Q: The target is a bacterial transcriptional regulator: MADELFKALADSTRRTILDELAERSGQTLFELCTRLSVKHQLRMSRQAVSQHLAVLEQAGLVESRREGRYKYHDLNVGPLQSITERWISPEETEHKS

The starting binder is a nanobody, numbered sequentially: QVQLQESGGGLVQAGGSLRLSCAASGYISGAKFLGWYRQAPGKEREFVAAINRGGGTKYADSVKGRFTISRDNAKNTVYLQMNSLKPEDTAVYYCAAFFFRGGTINFYWGQGTQVTVSS

The predicted pose of the binder on its target:
């Protein structure tokens, strides 16, 4: 889980997706692709953006919800806000794992 | 606004040790974590180690038990002690600083330092 978070944050495109979702939550894949292209000059296929979203979801940074016939993606800031709080010393981590 | 400069890389025999340093300028006290990543030829950049503001640490499984990340707040410096080095540890090592403020993500990289482990 921690390795997934750090992997997710290493890619500049994924960080741009997170910034976009922080600015406007609840976007469909189409909306994200459009905003990435128009605002960020990142022209990417739907498949490529969907793959980035999957990595972000596995890291716990993006959550999906379905309302009607549309799937929306929301930023989950919890892992980012709690980096200090969730990361305890190596002794405590090994003791409690 | 944050500048990171790595040092301490070089050529070392398998089983040897190296200590990498990352000197930071600018405001790093607000960083959520400071860390090290590495990139071998033909591979994606991968996480190695991180240390948060509270001193908590995380390591990639491949280096756990062999590498130790630490920081010296007085010197504004992050270290990576690498012991029991293996040829597969050969890579360019990058220092990183991660900020998350006001909904904005900032991720800074250093220039990288080459580590080569000969068999």

A: All structures and binding effects here are predictions from modelled interfaces, not measurements.

Q: Is Ile51Val/Gly103Asp/Phe107Thr predicted to bind better or worse than this starting template?

A: In CDR3, Phe107 rests on target Leu9 and Arg15; binder Ile51 and Gly103 make only glancing contact. Predicted binding is worse. No reliable pose emerges, but threonine may be too small to replace the ring.

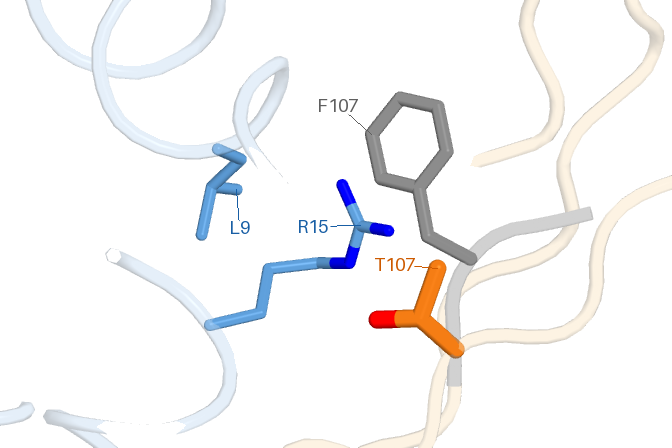
Phe107Thr, old side chain gray and new orange, with target Leu9 and Arg15 in blue. The close-ups each come from a single predicted structure, whose polar contacts are dashed; the text follows the consensus of the predictions, so the two can differ.

Q: How does Asn52Gln/Gly56Tyr/Thr57Leu in CDR2 affect computed affinity?

A: Asn52 hydrogen-bonds to the target's Ile83 backbone and touches Thr84 and Trp87; the other two make little contact. Predicted affinity decreases. The pose is uncertain, though the added bulk could disturb that bond.

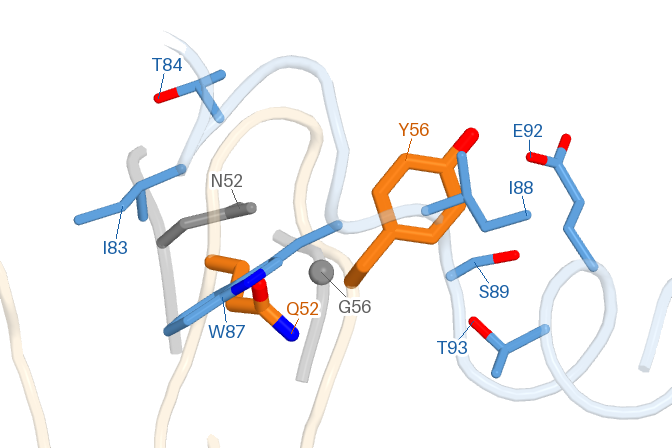
Asn52Gln/Gly56Tyr laid onto the template's pose, near target Ile83, Thr84 and Trp87.

Q: What happens with Lys32Ile/Gly56Met/Thr104Arg?

A: CDR1's Lys32 lies against target Ile83, Gly56 grazes target Trp87 and Ser89, and Thr104 has no steady partner. Predicted binding is roughly unchanged, so the template stays. Ile32 adds target Thr84, while Met56 and Arg104 only brush the surface. Binder Ala50 and Phe98 lose some packing, perhaps cancelling any gain.

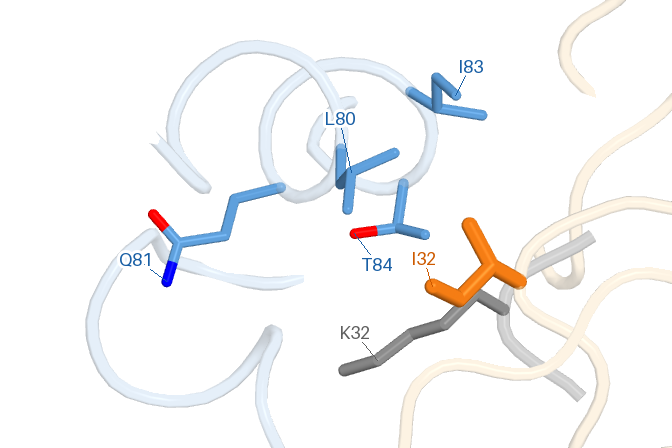
Lys32Ile beside target Ile83 and Thr84.

Q: Is Phe33Tyr/Asn52Tyr/Lys58Met tolerated without loss of modelled affinity?

A: CDR1's Phe33 sits among target Phe6, Leu9, Ile83 and Trp87. In CDR2, Asn52 supplies its backbone bond and Lys58 contacts target Ala2, Phe6 and Trp87. Affinity is predicted to fall, with no dependable pose. Tyr33 may push a hydroxyl into a hydrophobic patch, and Tyr52 may forfeit the bond.

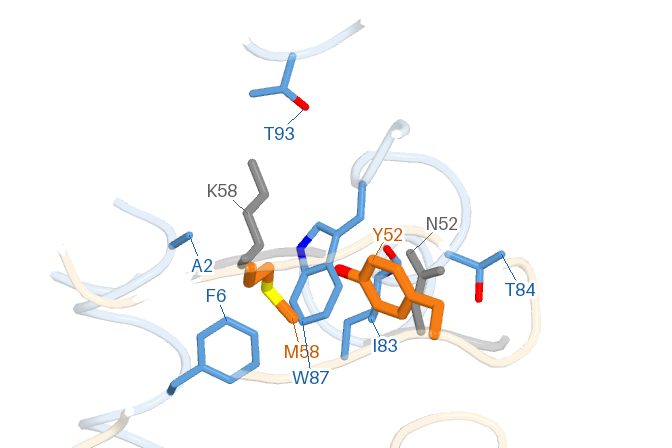
Asn52Tyr/Lys58Met laid onto the template's pose, near target Phe6, Ile83 and Trp87.

Q: Is Phe33Asp/Phe98Tyr/Phe100Ile/Thr104Asn expected to bind better or worse?

A: Like Phe33, both CDR3 rings cover largely hydrophobic surface: Phe98 meets target Leu9, Leu80 and Ile83, and Phe100 meets target Val77, Leu80 and Gln81. Modelled binding is worse. The new contacts are unresolved, but burying a charged aspartate is a plausible cost.

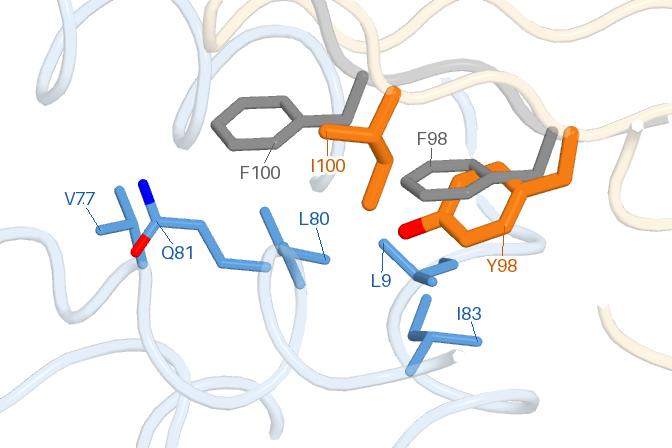
Phe98Tyr/Phe100Ile laid onto the template's pose, near target Leu9, Val77 and Leu80.

Q: What is the effect of Gly54Thr/Lys58Met/Ile105Asp?

A: Gly54 has no steady contact, Lys58 leans on the target's aromatic rings, and CDR3's Ile105 touches target Leu18 and Leu80. Computed affinity decreases. The mutant cannot be placed reliably; aspartate probably suits those leucines poorly.

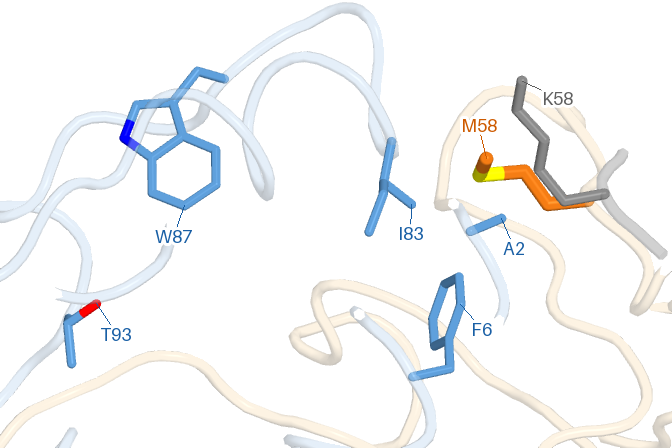
Lys58Met with target Ala2, Phe6 and Trp87.

Q: What if we go with Phe33Gly/Gly56Ala/Phe98Gln/Phe107Glu?

A: All three phenylalanines contact Leu9 on a target helix, while Gly56 is peripheral. Predicted binding weakens, and no clear pose forms, likely because so much hydrophobic surface disappears.

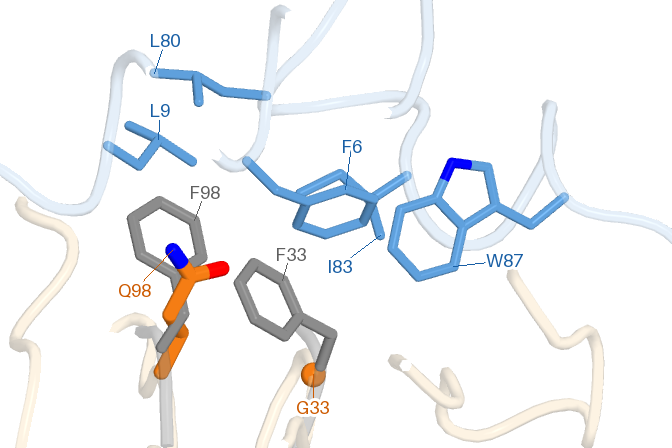
Phe33Gly/Phe98Gln laid onto the template's pose, near target Phe6, Leu9 and Ile83.

Q: Is Lys32Asn/Gly54Arg/Lys58Ala tolerated?

A: Lys32 touches target Ile83, Gly54 in CDR2 lacks a partner, and Lys58 reaches target Ala2, Phe6 and Trp87. Predicted affinity actually improves, making this the template. Asn32 hydrogen-bonds to target Thr84, Arg54 forms a salt bridge with target Glu85, and Ala58 keeps both aromatic contacts. Binder Asn52 also gains a bond to the target's Arg86 backbone. These polar links may together explain the gain.

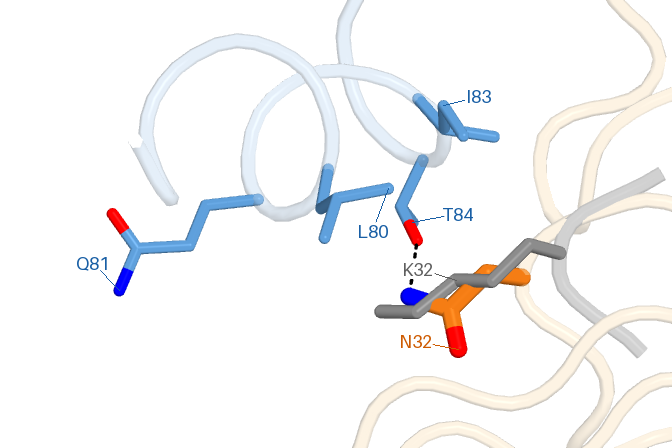
Lys32Asn beside target Ile83 and Thr84.

Q: Is Phe33Leu/Asn52His/Thr57Lys/Tyr59Phe predicted to bind better or worse than this template?

A: Phe33 occupies its hydrophobic patch, and Asn52 bonds to the backbone of target Ile83, Thr84 and Arg86; binder Thr57 and Tyr59 hardly engage. Predicted binding is far worse. There is no trustworthy pose, but histidine may not reproduce asparagine's bonding geometry.

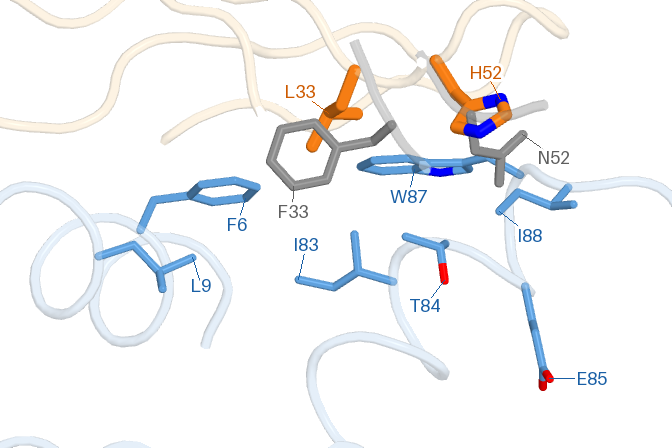
Phe33Leu/Asn52His with target Phe6, Ile83, Thr84 and Trp87.

Q: How does Phe33Leu/Phe100Asn/Gly103Met/Ile105His affect predicted affinity?

A: Phe33 covers target Phe6, Phe100 and Ile105 share target Leu80, and Gly103 skims target Ala22. Computed affinity drops sharply, leaving the pose undetermined. Polar replacements around that leucine, plus a lost ring at 33, could be responsible.

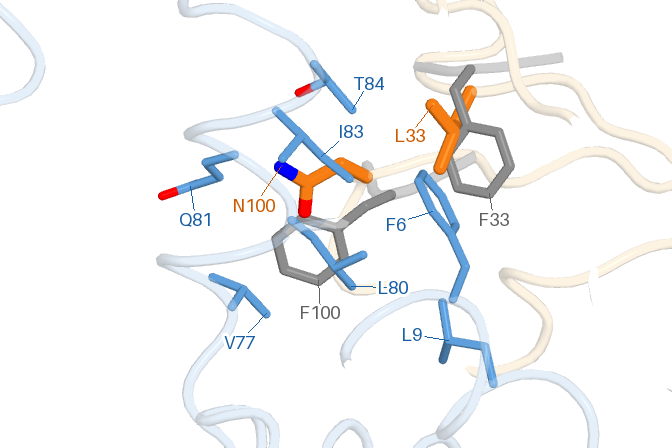
Phe33Leu/Phe100Asn with target Phe6, Val77, Leu80 and Ile83.

Q: What happens with Asn32Met/Thr57Ser/Phe100Leu/Phe107Leu?

A: Asn32 bonds to target Thr84, Thr57 is marginal, and the rings cover patches around target Leu80 and Leu9. Binding is expected to weaken. No convincing pose appears, but methionine cannot replace asparagine's hydrogen bond, and leucines offer less surface.

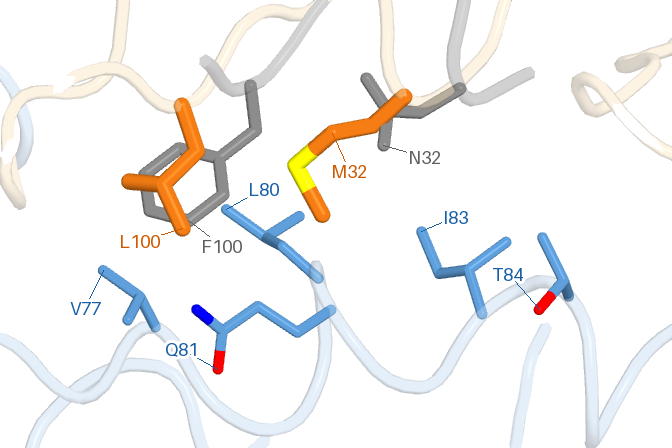
Asn32Met/Phe100Leu with target Val77, Leu80 and Thr84.

Q: Is Leu34Met/Ala58Tyr/Phe100Leu/Gly103Arg tolerated?

A: CDR1's Leu34 makes no steady contact, and Ala58 touches target Phe6 and Trp87. Phe100 covers target Val77, Leu80 and Gln81, while Gly103 grazes target Ala22. Predicted affinity improves, and this becomes the template.

In a shifted pose, Leu100 keeps the ring's partners and Met34 stays uninvolved. Tyr58 bonds to the target's Ile83 backbone and contacts Ala2, Phe6 and Arg86. Arg103 bonds to the target's Leu21 backbone and lies against Ala22 and Leu75. Their longer reach may help, though neither is tested alone.

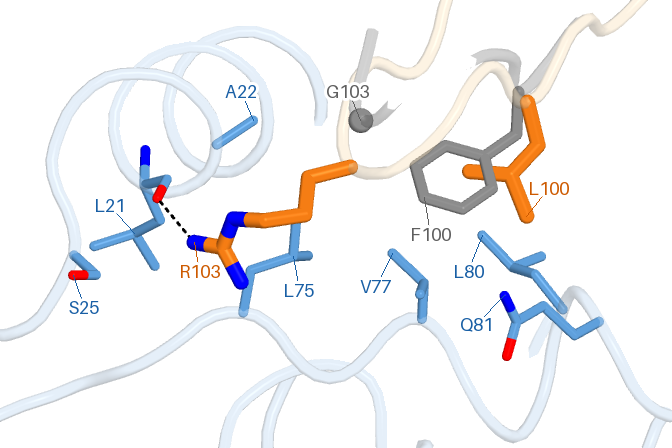
Phe100Leu/Gly103Arg with target Leu21, Ala22, Leu75 and Leu80.

Q: Is Asn32Leu/Ala50Leu/Arg103Trp expected to bind better or worse?

A: Asn32 and Arg103 hydrogen-bond to target Thr84 and Leu21 respectively, and CDR2's Ala50 abuts target Phe6. Modelled binding is far worse, without a credible pose. Both bonds may be lost, and Leu50 may crowd that ring.

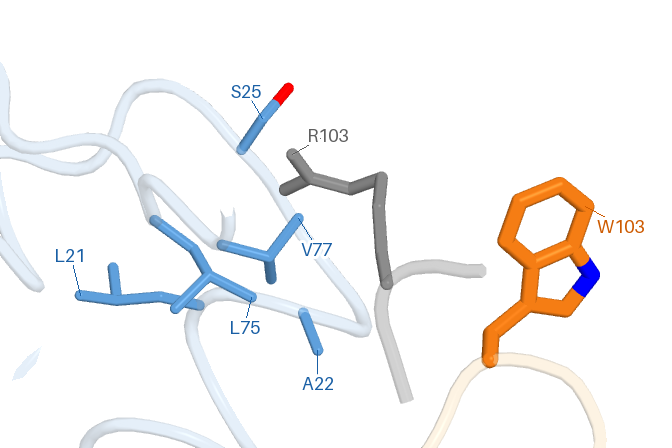
Arg103Trp laid onto the template's pose, near target Leu21, Ala22 and Leu75.

Q: What does Asn32Thr/Tyr58Val/Gly102Leu do to computed affinity?

A: Asn32 bonds to target Thr84, Tyr58 spans target Phe6 and Ile83, and CDR3's Gly102 brushes target Val77. Predicted affinity decreases. Thr32 keeps contact without the bond, Val58 retains only target Phe6, and Leu102 finds no steady partner. Arg103 also loses target Leu75. These losses probably add up.

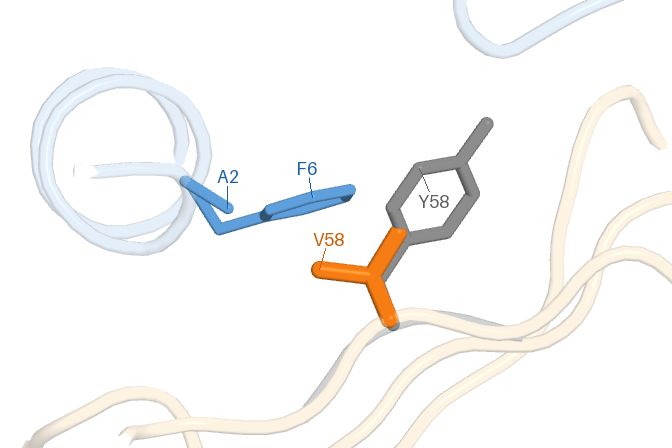
Tyr58Val near target Ala2 and Phe6, with the old binder laid onto the new pose.

Q: What happens with Tyr58Ala/Phe98Leu/Asn106Thr?

A: Tyr58 has its broad packing and bond to target Ile83, Phe98 touches target Leu80, and CDR3's Asn106 has no stable contact. Predicted binding improves greatly, so this becomes the template.

Ala58 touches only target Phe6, Leu98 makes light contact, and Thr106 remains free. Phe33 gains target Leu80, and framework Phe47 gains target Asp3 and Lys7, yet the binder loses Asn32's hydrogen bond and Arg54's salt bridge. Smaller side chains may let it seat better, but the contacts do not explain so large a gain.

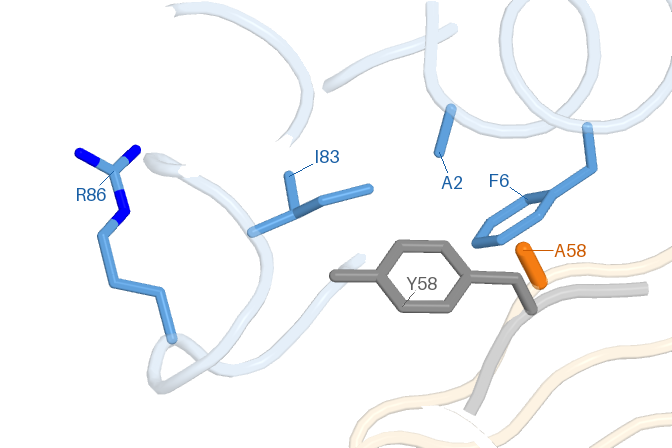
Tyr58Ala with target Ala2, Phe6, Ile83 and Arg86.

Q: Is Phe33Gly/Arg53His/Gly56Met/Tyr59Asn tolerated?

A: Phe33 contacts target Phe6, Leu80, Ile83 and Thr84, and CDR2's Arg53 forms a salt bridge with target Glu85; the other two are peripheral. A large affinity loss is predicted. The pose shifts, Gly33 loses contact, His53 lacks the bridge, and Asn52 loses its bond to target Arg86. Met56 settles against target Trp87 and Ile88, apparently too little compensation.

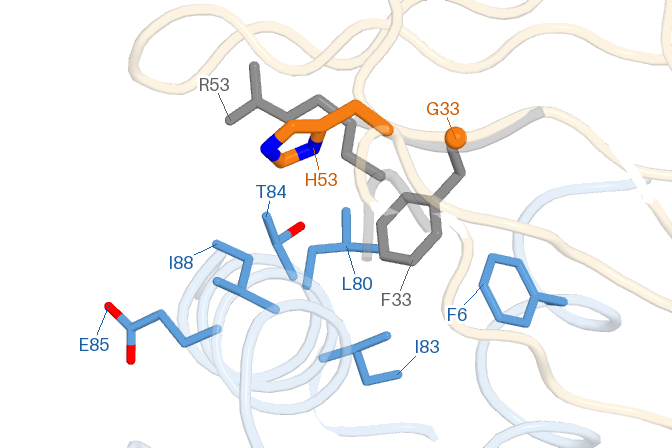
Phe33Gly/Arg53His with target Phe6, Leu80, Ile83 and Glu85.

Q: Which design is best overall?

A: The template carrying Lys32Asn/Leu34Met/Gly54Arg/Lys58Ala/Phe98Leu/Phe100Leu/Gly103Arg/Asn106Thr is predicted to bind far better than the start: QVQLQESGGGLVQAGGSLRLSCAASGYISGANFMGWYRQAPGKEREFVAAINRRGGTAYADSVKGRFTISRDNAKNTVYLQMNSLKPEDTAVYYCAALFLRGRTITFYWGQGTQVTVSS

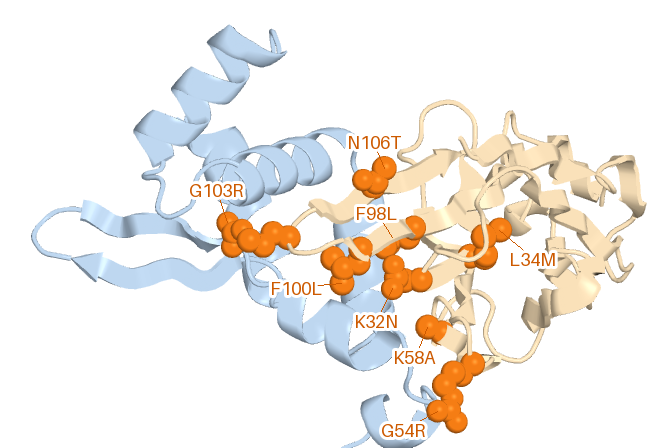
The final complex, target pale blue and binder pale orange, with side chains changed from the start as orange spheres.

Q: What does this target want from a binder?

A: The predictions favor hydrophobic cover for the target's helical Phe6, Leu9, Leu80 and Ile83, supplied by binder Phe33, Leu100, Ile105 and Phe107 with support from framework Tyr37, Phe47 and Trp109. Bigger is not always better: the best design has alanines at 50 and 58 and leucine at 98.

Around that core, they favor hydrogen bonds to the target backbone from binder Asn52 and Arg103, and arginines at 53 and 54 near target Glu85. They disfavor charged or polar replacements in the core, and every mutant replacing binder Phe33, Asn52, Ile105 or Phe107 fares worse. Because the mutations always come in groups, each position's role remains an inference.